User: The target is a bacterial putative pterin-4-alpha-carbinolamine dehydratase.

Target sequence: MAQLDDTDRQTLETVLFPRGWQRDGETLKRTYRFADFVQAFGWMNQVALVAERINHHPEWRNVWNRVEVTLTTHDAGGLTAKDVALAQAMEQLAMPFLADRTA

Starting nanobody, numbered sequentially along the chain: EVQLLESGGGEVQPGGSLRLSCAASGFTFRRYDMSWYRQAPGKQREWVSTIDIDGEIYYAESVKGRFTISRDNAKNTLYLQMSSLRAEDTAVYYCAAEVYDPRTRRFIIYWGQGTLVTVKP

Structure prediction before any mutation:
Amino acid sequence: MAQLDDTDRQTLETVLFPRGWQRDGETLKRTYRFADFVQAFGWMNQVALVAERINHHPEWRNVWNRVEVTLTTHDAGGLTAKDVALAQAMEQLAMPFLADRTA
Amino acid sequence: EVQLLESGGGEVQPGGSLRLSCAASGFTFRRYDMSWYRQAPGKQREWVSTIDIDGEIYYAESVKGRFTISRDNAKNTLYLQMSSLRAEDTAVYYCAAEVYDPRTRRFIIYWGQGTLVTVKP
Repeated sequence: MAQLDDTDRQTLETVLFPRGWQRDGETLKRTYRFADFVQAFGWMNQVALVAERINHHPEWRNVWNRVEVTLTTHDAGGLTAKDVALAQAMEQLAMPFLADRTA
Repeated sequence: EVQLLESGGGEVQPGGSLRLSCAASGFTFRRYDMSWYRQAPGKQREWVSTIDIDGEIYYAESVKGRFTISRDNAKNTLYLQMSSLRAEDTAVYYCAAEVYDPRTRRFIIYWGQGTLVTVKP
């Protein structure tokens, strides 16, 4: 069954939630805002490579510079370690784009 | 040097309200995500709320609907308006600023010294 261990829960609370991830029932959600469409699409492309490697894919939509993300593990009926791992990869891949906005 | 100084803590009755402030200096305030954290006696520090550079606001579930984070970029000040306070809100509250360090590819968190909030039984 879908169940997060203590390490995953700590990652949610100390890494993901402070950066705008929210748990909504059986899902994790975040909206990313980039400088423009090219950066948003570039980031999505990088995420797609990770998602394919781990065989775990997000539900997402992109409008201009904004990407709305929803993560869940459908066949587990909730959140699993794969959701947390993909969220972390999304954060790592976003860092250079988001850091550019703060420079 | 980055400095964060919290104030506004004190004792309050259950159901009461307090407003915390965090005076920031040594960096360009408007360019940083700002957060509040808290640490109750004997517990790990926990995240309370973040306001990002786009003005988007996030809350921990335990405080949602009771706390309001805001910032005043002209005064380099972060605020936390707390209402409907409960005994479990008793903690030292910390202001935090988070910045990406490209050398280490990590976020560095700068912390204030904290301000104590005590909700009486």

Model: Every structure and binding effect here is a computed prediction, not a measurement.

User: Give me a call on Arg31 to Thr with Tyr100 to Ile: keep, cut, or indifferent?

Model: Keep; predicted binding improves, making this the current lead. In CDR1, Arg31 hydrogen-bonds to the backbone of target Ala103, whereas Thr only grazes target Thr102. In CDR3, Ile100 rests against target Met95 and Ala99 as Tyr does. Binder Arg105 gains contact with target Pro96, while binder Thr50 loses its hydrogen bond to target Pro18. Neither mutation can be credited alone yet.

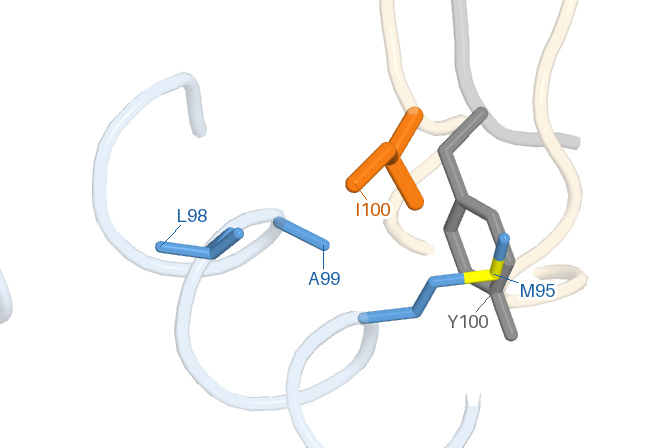
Tyr100 to Ile beside target Met95, Leu98 and Ala99, with the old side chain gray, the new one orange and target residues blue. Only one of the repeated predictions is pictured each time, with dashes for its possible hydrogen bonds; the description keeps to bonds found in a majority of the models.

User: Summarise the binding consequence of Ile53 to His with Tyr58 to Leu.

Model: Greatly reduced predicted binding, with no reliable pose. In the lead's CDR2, Ile53 brushes target Arg101 and Thr102, and Tyr58 lies against target Gly20. Glycine leaves backbone exposed for a flat ring to cover, which Leu may do poorly, but either mutation could be responsible.

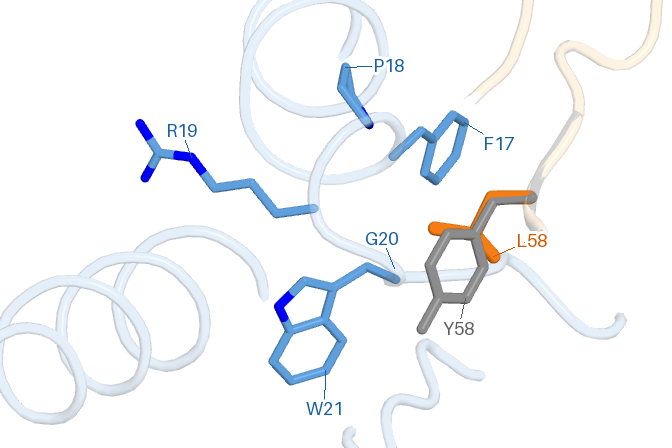
Tyr58 to Leu, laid onto the lead's pose near target Phe17, Gly20 and Trp21.

User: Which direction does affinity move with Val99 to Thr?

Model: Nowhere much in the prediction, so the lead stays. Both similarly shaped side chains only skim target Thr102 from CDR3, which probably explains the tolerance. Binder Ile53 settles against target Arg101 without evident benefit.

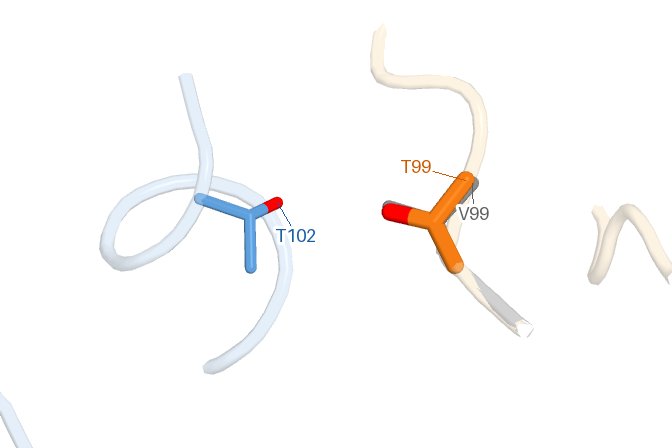
Val99 to Thr beside target Thr102.

User: Keep, cut, or indifferent on Tyr58 to Asn?

Model: Cut; modelled binding worsens sharply, and the nanobody has no dependable placement. This isolates position 58, suggesting that a small polar amide cannot replace the broad ring over target Gly20.

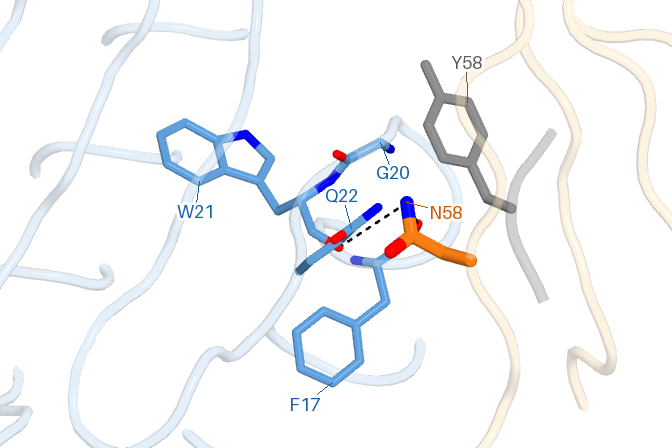
Tyr58 to Asn near target Phe17, Gly20, Trp21 and Gln22.

User: What is the binding consequence of reverting Ile100 to Tyr?

Model: Reduced predicted binding, so Ile stays. Tyr reaches target Pro96 as well as Met95 and Ala99, while binder Arg105 loses its Pro96 contact. Binder Thr31 also gains packing with target Thr102, and binder Thr50 regains its hydrogen bond, so the contacts don't readily explain the decline.

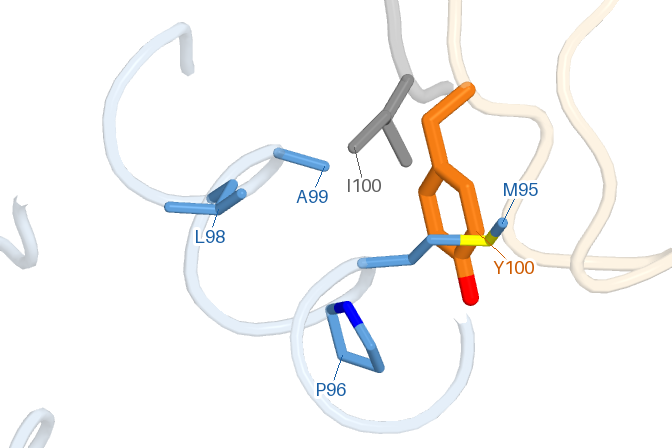
Ile100 to Tyr beside target Met95, Pro96 and Ala99.

User: Where does affinity go with Ile53 to Thr and Glu56 to Asp?

Model: Steeply downward, as computed, with no trustworthy pose. Thr makes position 53 more polar beside target Arg101 and Thr102. Glu56, also in CDR2, forms a salt bridge with target Arg33 that the shorter Asp may not reach. Their effects can't be separated here.

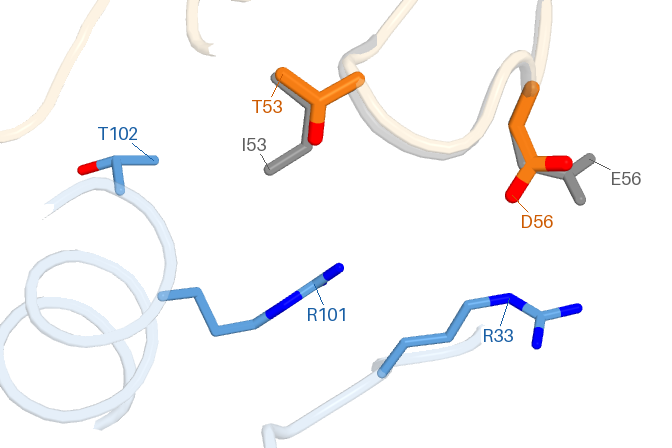
Ile53 to Thr and Glu56 to Asp, laid onto the lead's pose near target Arg33, Arg101 and Thr102.

User: Your call on Ile53 to Thr with Ile100 to Tyr?

Model: Cut; predicted binding is far worse, and the docking becomes uncertain. Tyr100 alone costs less and still reaches target Met95, so Thr53 appears to add damage. Its hydroxyl may suit the spot poorly, though Ile53's faint contacts hardly explain so large a loss.

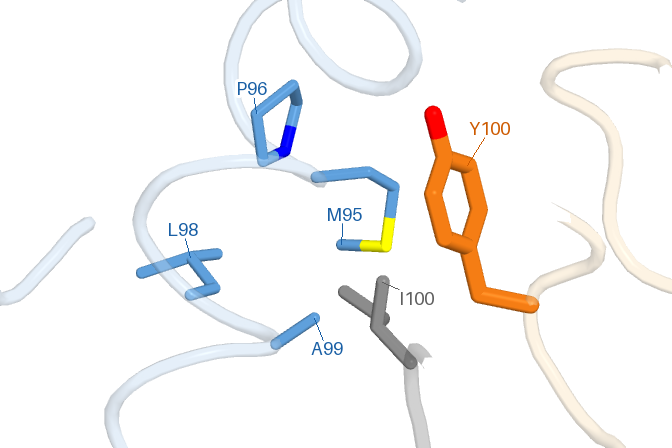
Ile100 to Tyr in this paired candidate, near target Met95, Pro96 and Ala99.

User: Summarise the effect of Tyr58 to Val with Ile100 to Asn.

Model: Much weaker binding is expected, and no convincing complex emerges. Val removes the ring over target Gly20, while Asn puts a polar amide by the nonpolar target Met95 and Ala99. Both plausibly hurt.

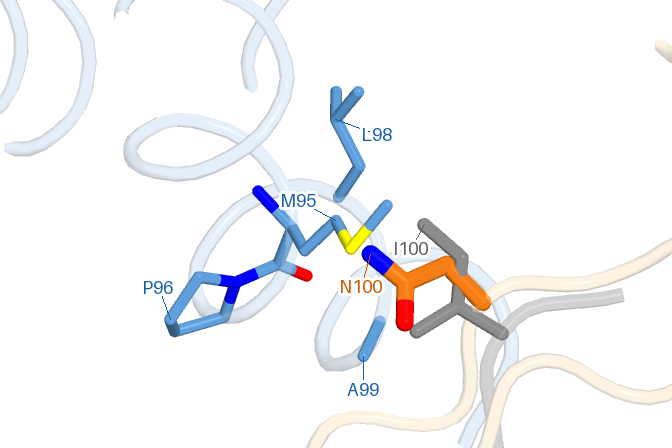
Ile100 to Asn, laid onto the lead's pose near target Met95, Pro96 and Ala99.

User: Which way does affinity move with Asp54 to Gln and Arg105 to Ile?

Model: Far downward in the prediction, leaving the pose unresolved. Neutral Gln cannot reproduce the salt bridge from CDR2's Asp54 to target Arg101, and Ile may miss the contact from CDR3's Arg105 to target Pro96. Either loss could matter.

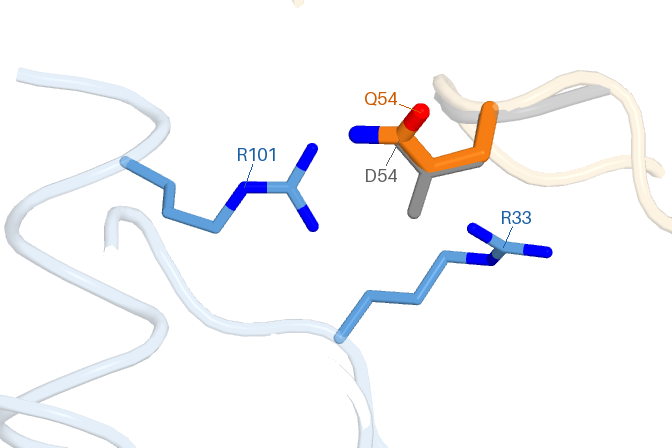
Asp54 to Gln, laid onto the lead's pose near target Arg33 and Arg101.

User: Keep, cut, or indifferent on Thr31 to Gln with Ile100 to Trp?

Model: Cut; computed binding falls heavily, with no reliable placement. Binder Thr31 only grazes target Thr102, while binder Ile100 sits against target Met95 and Ala99. Trp may be too bulky there, but Gln31 could share the blame.

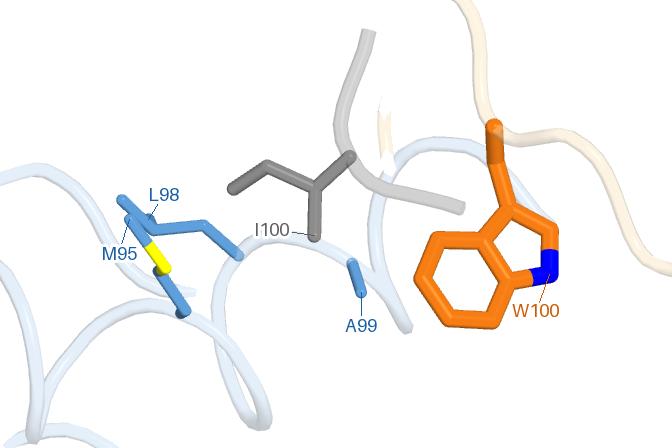
Ile100 to Trp, laid onto the lead's pose near target Met95, Leu98 and Ala99.

User: Sum up what Thr50 to Leu does to binding.

Model: It is predicted to drop severely, and no clear pose remains. Thr50, in CDR2, makes only glancing contact with target Pro18. The larger Leu may crowd that loop, and it lacks the hydroxyl that can bond to its backbone.

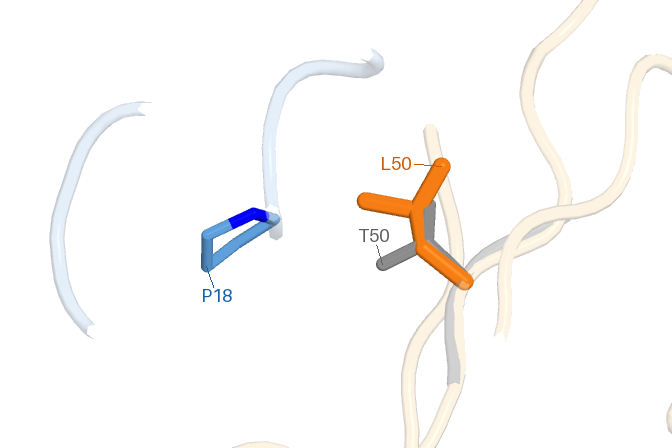
Thr50 to Leu, laid onto the lead's pose beside target Pro18.

User: Where does affinity head with Asp54 to Trp and Phe107 to Asn?

Model: Sharply downward, as modelled, without a dependable complex. Trp removes the charge paired with target Arg101, and Asn removes a CDR3 ring lightly touching target Arg19 and Met95. Both candidates lacking Asp54 fare badly, suggesting its salt bridge matters, though neither isolates it.

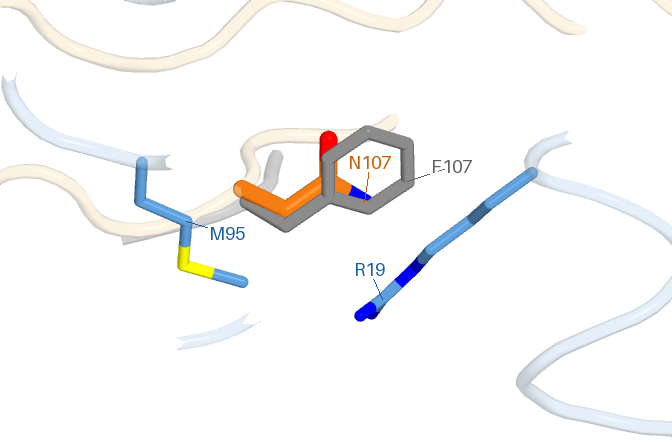
Phe107 to Asn, laid onto the lead's pose near target Arg19 and Met95.

User: Give me a call on Glu98 to His with Ile100 to Tyr.

Model: Keep; predicted binding improves, and this becomes the current lead. In CDR3, Glu98 has no consistent partner in the previous lead, whereas His rests on target Pro18. Tyr100 holds on to target Met95. The pose shifts, letting framework Tyr37 and Trp47 hydrogen-bond to target Glu13, while binder Arg105 leaves target Pro96. Since Tyr100 alone is unfavorable, His98 makes the difference in this pairing, perhaps by setting its ring against the proline.

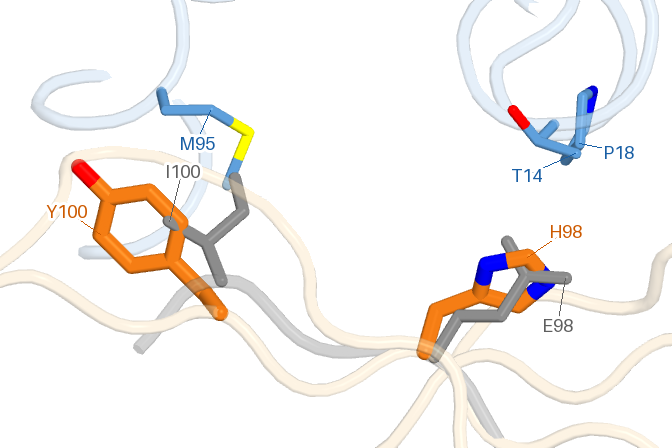
Glu98 to His and Ile100 to Tyr near target Thr14, Pro18 and Met95, with the old binder laid onto the new pose.

User: Summarise the consequence of Ile53 to Thr with Phe107 to Met.

Model: Greatly reduced binding is predicted. Position 53 goes from packing against target Thr102 to merely brushing target Arg101. Met107 keeps target Met95 but loses target Arg19, and the framework's bonds to target Glu13 vanish. Thr50's restored hydrogen bond and Tyr100's added contact with target Pro96 don't compensate. Thr53 is again suspect, but so is losing the ring.

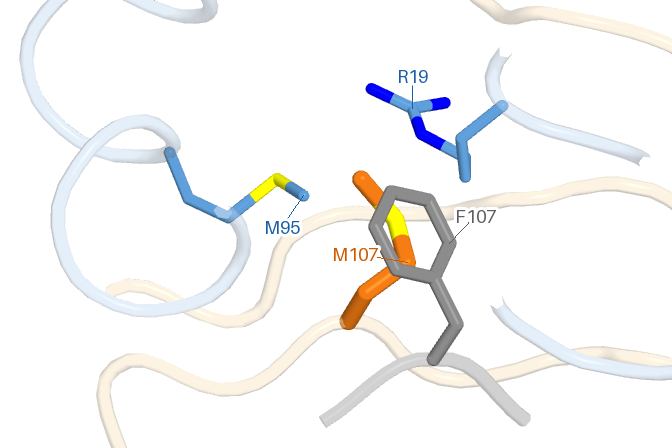
Phe107 to Met beside target Arg19 and Met95.

User: Which direction does affinity take with Asp52 to Gln?

Model: Upward, as predicted, making this the current lead. In CDR2, Asp52 forms a salt bridge with target Arg101; Gln instead hydrogen-bonds to the backbone of target Pro18. Binder Asp33 switches from target Arg19 to Arg101, and framework Gln44 gains hydrogen bonds to target Asp6 and Arg9. The longer amide probably helps by supplying a donor that Asp lacks, while other acids satisfy the arginine.

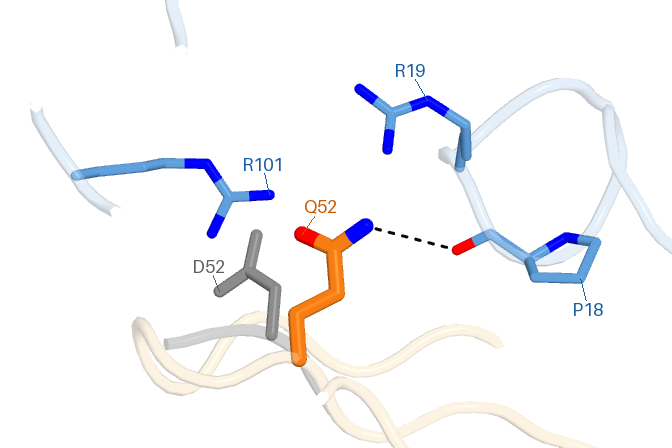
Asp52 to Gln near target Pro18, Arg19 and Arg101.

User: Keep, cut, or indifferent on Ile53 to Val with Tyr100 to Phe?

Model: Indifferent; expected binding is about flat, so neither mutation is carried forward. Val53 trades packing against target Arg101 for a light touch on target Thr102. Phe100 meets target Met95 as Tyr does. The hydroxyl seems dispensable, and a smaller nonpolar residue at 53 seems tolerable.

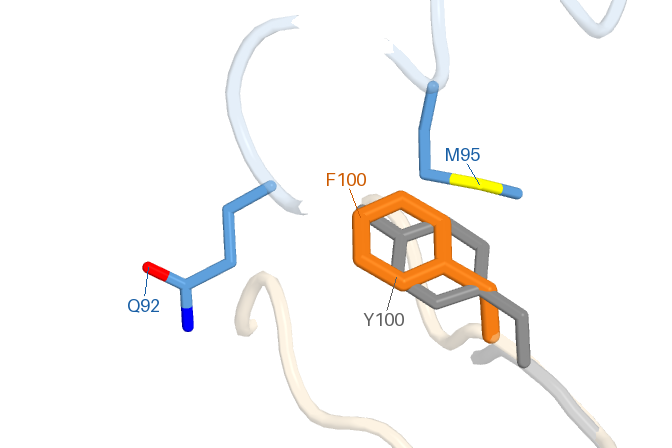
Tyr100 to Phe beside target Gln92 and Met95.

User: Which candidate is best overall, and what does this target want?

Model: The current lead, with far better predicted binding than the start and a confidently modelled interface. It carries Arg31 to Thr, Asp52 to Gln and Glu98 to His, with position 100 back at Tyr.

Final sequence: EVQLLESGGGEVQPGGSLRLSCAASGFTFRTYDMSWYRQAPGKQREWVSTIQIDGEIYYAESVKGRFTISRDNAKNTLYLQMSSLRAEDTAVYYCAAHVYDPRTRRFIIYWGQGTLVTVKP

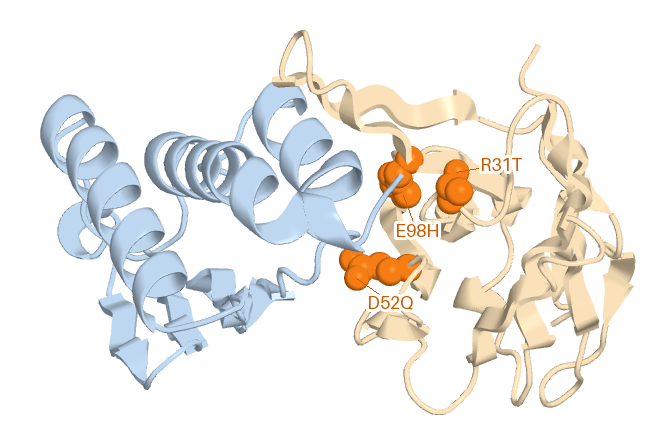
The final complex, with the target pale blue, the binder pale orange and side chains that differ from the start as orange spheres.

The predictions favor a close fit around the target loop from Phe17 to Gly20. The binder supplies rings at Trp47, Tyr58 and His98, a small side chain at Thr50 and a hydrogen-bond donor at Gln52. Framework Tyr37, Gln44 and Trp47 extend the interface with hydrogen bonds to the helix bearing target Asp6, Arg9 and Glu13.

Around target Arg101, they favor acids at binder positions 33 and 54, with nonpolar Ile or Val at 53. Target Met95 is covered by binder Phe107 and by Tyr or Phe at 100, although Ile beats Tyr there when position 98 is Glu.

They argue against shrinking Tyr58 or enlarging Thr50 to Leu. Less certainly, because the evidence comes from paired mutations, they also disfavor polar residues at 53, losing Asp54's charge, shortening Glu56, Asn or Trp at 100, and removing the ring at 107.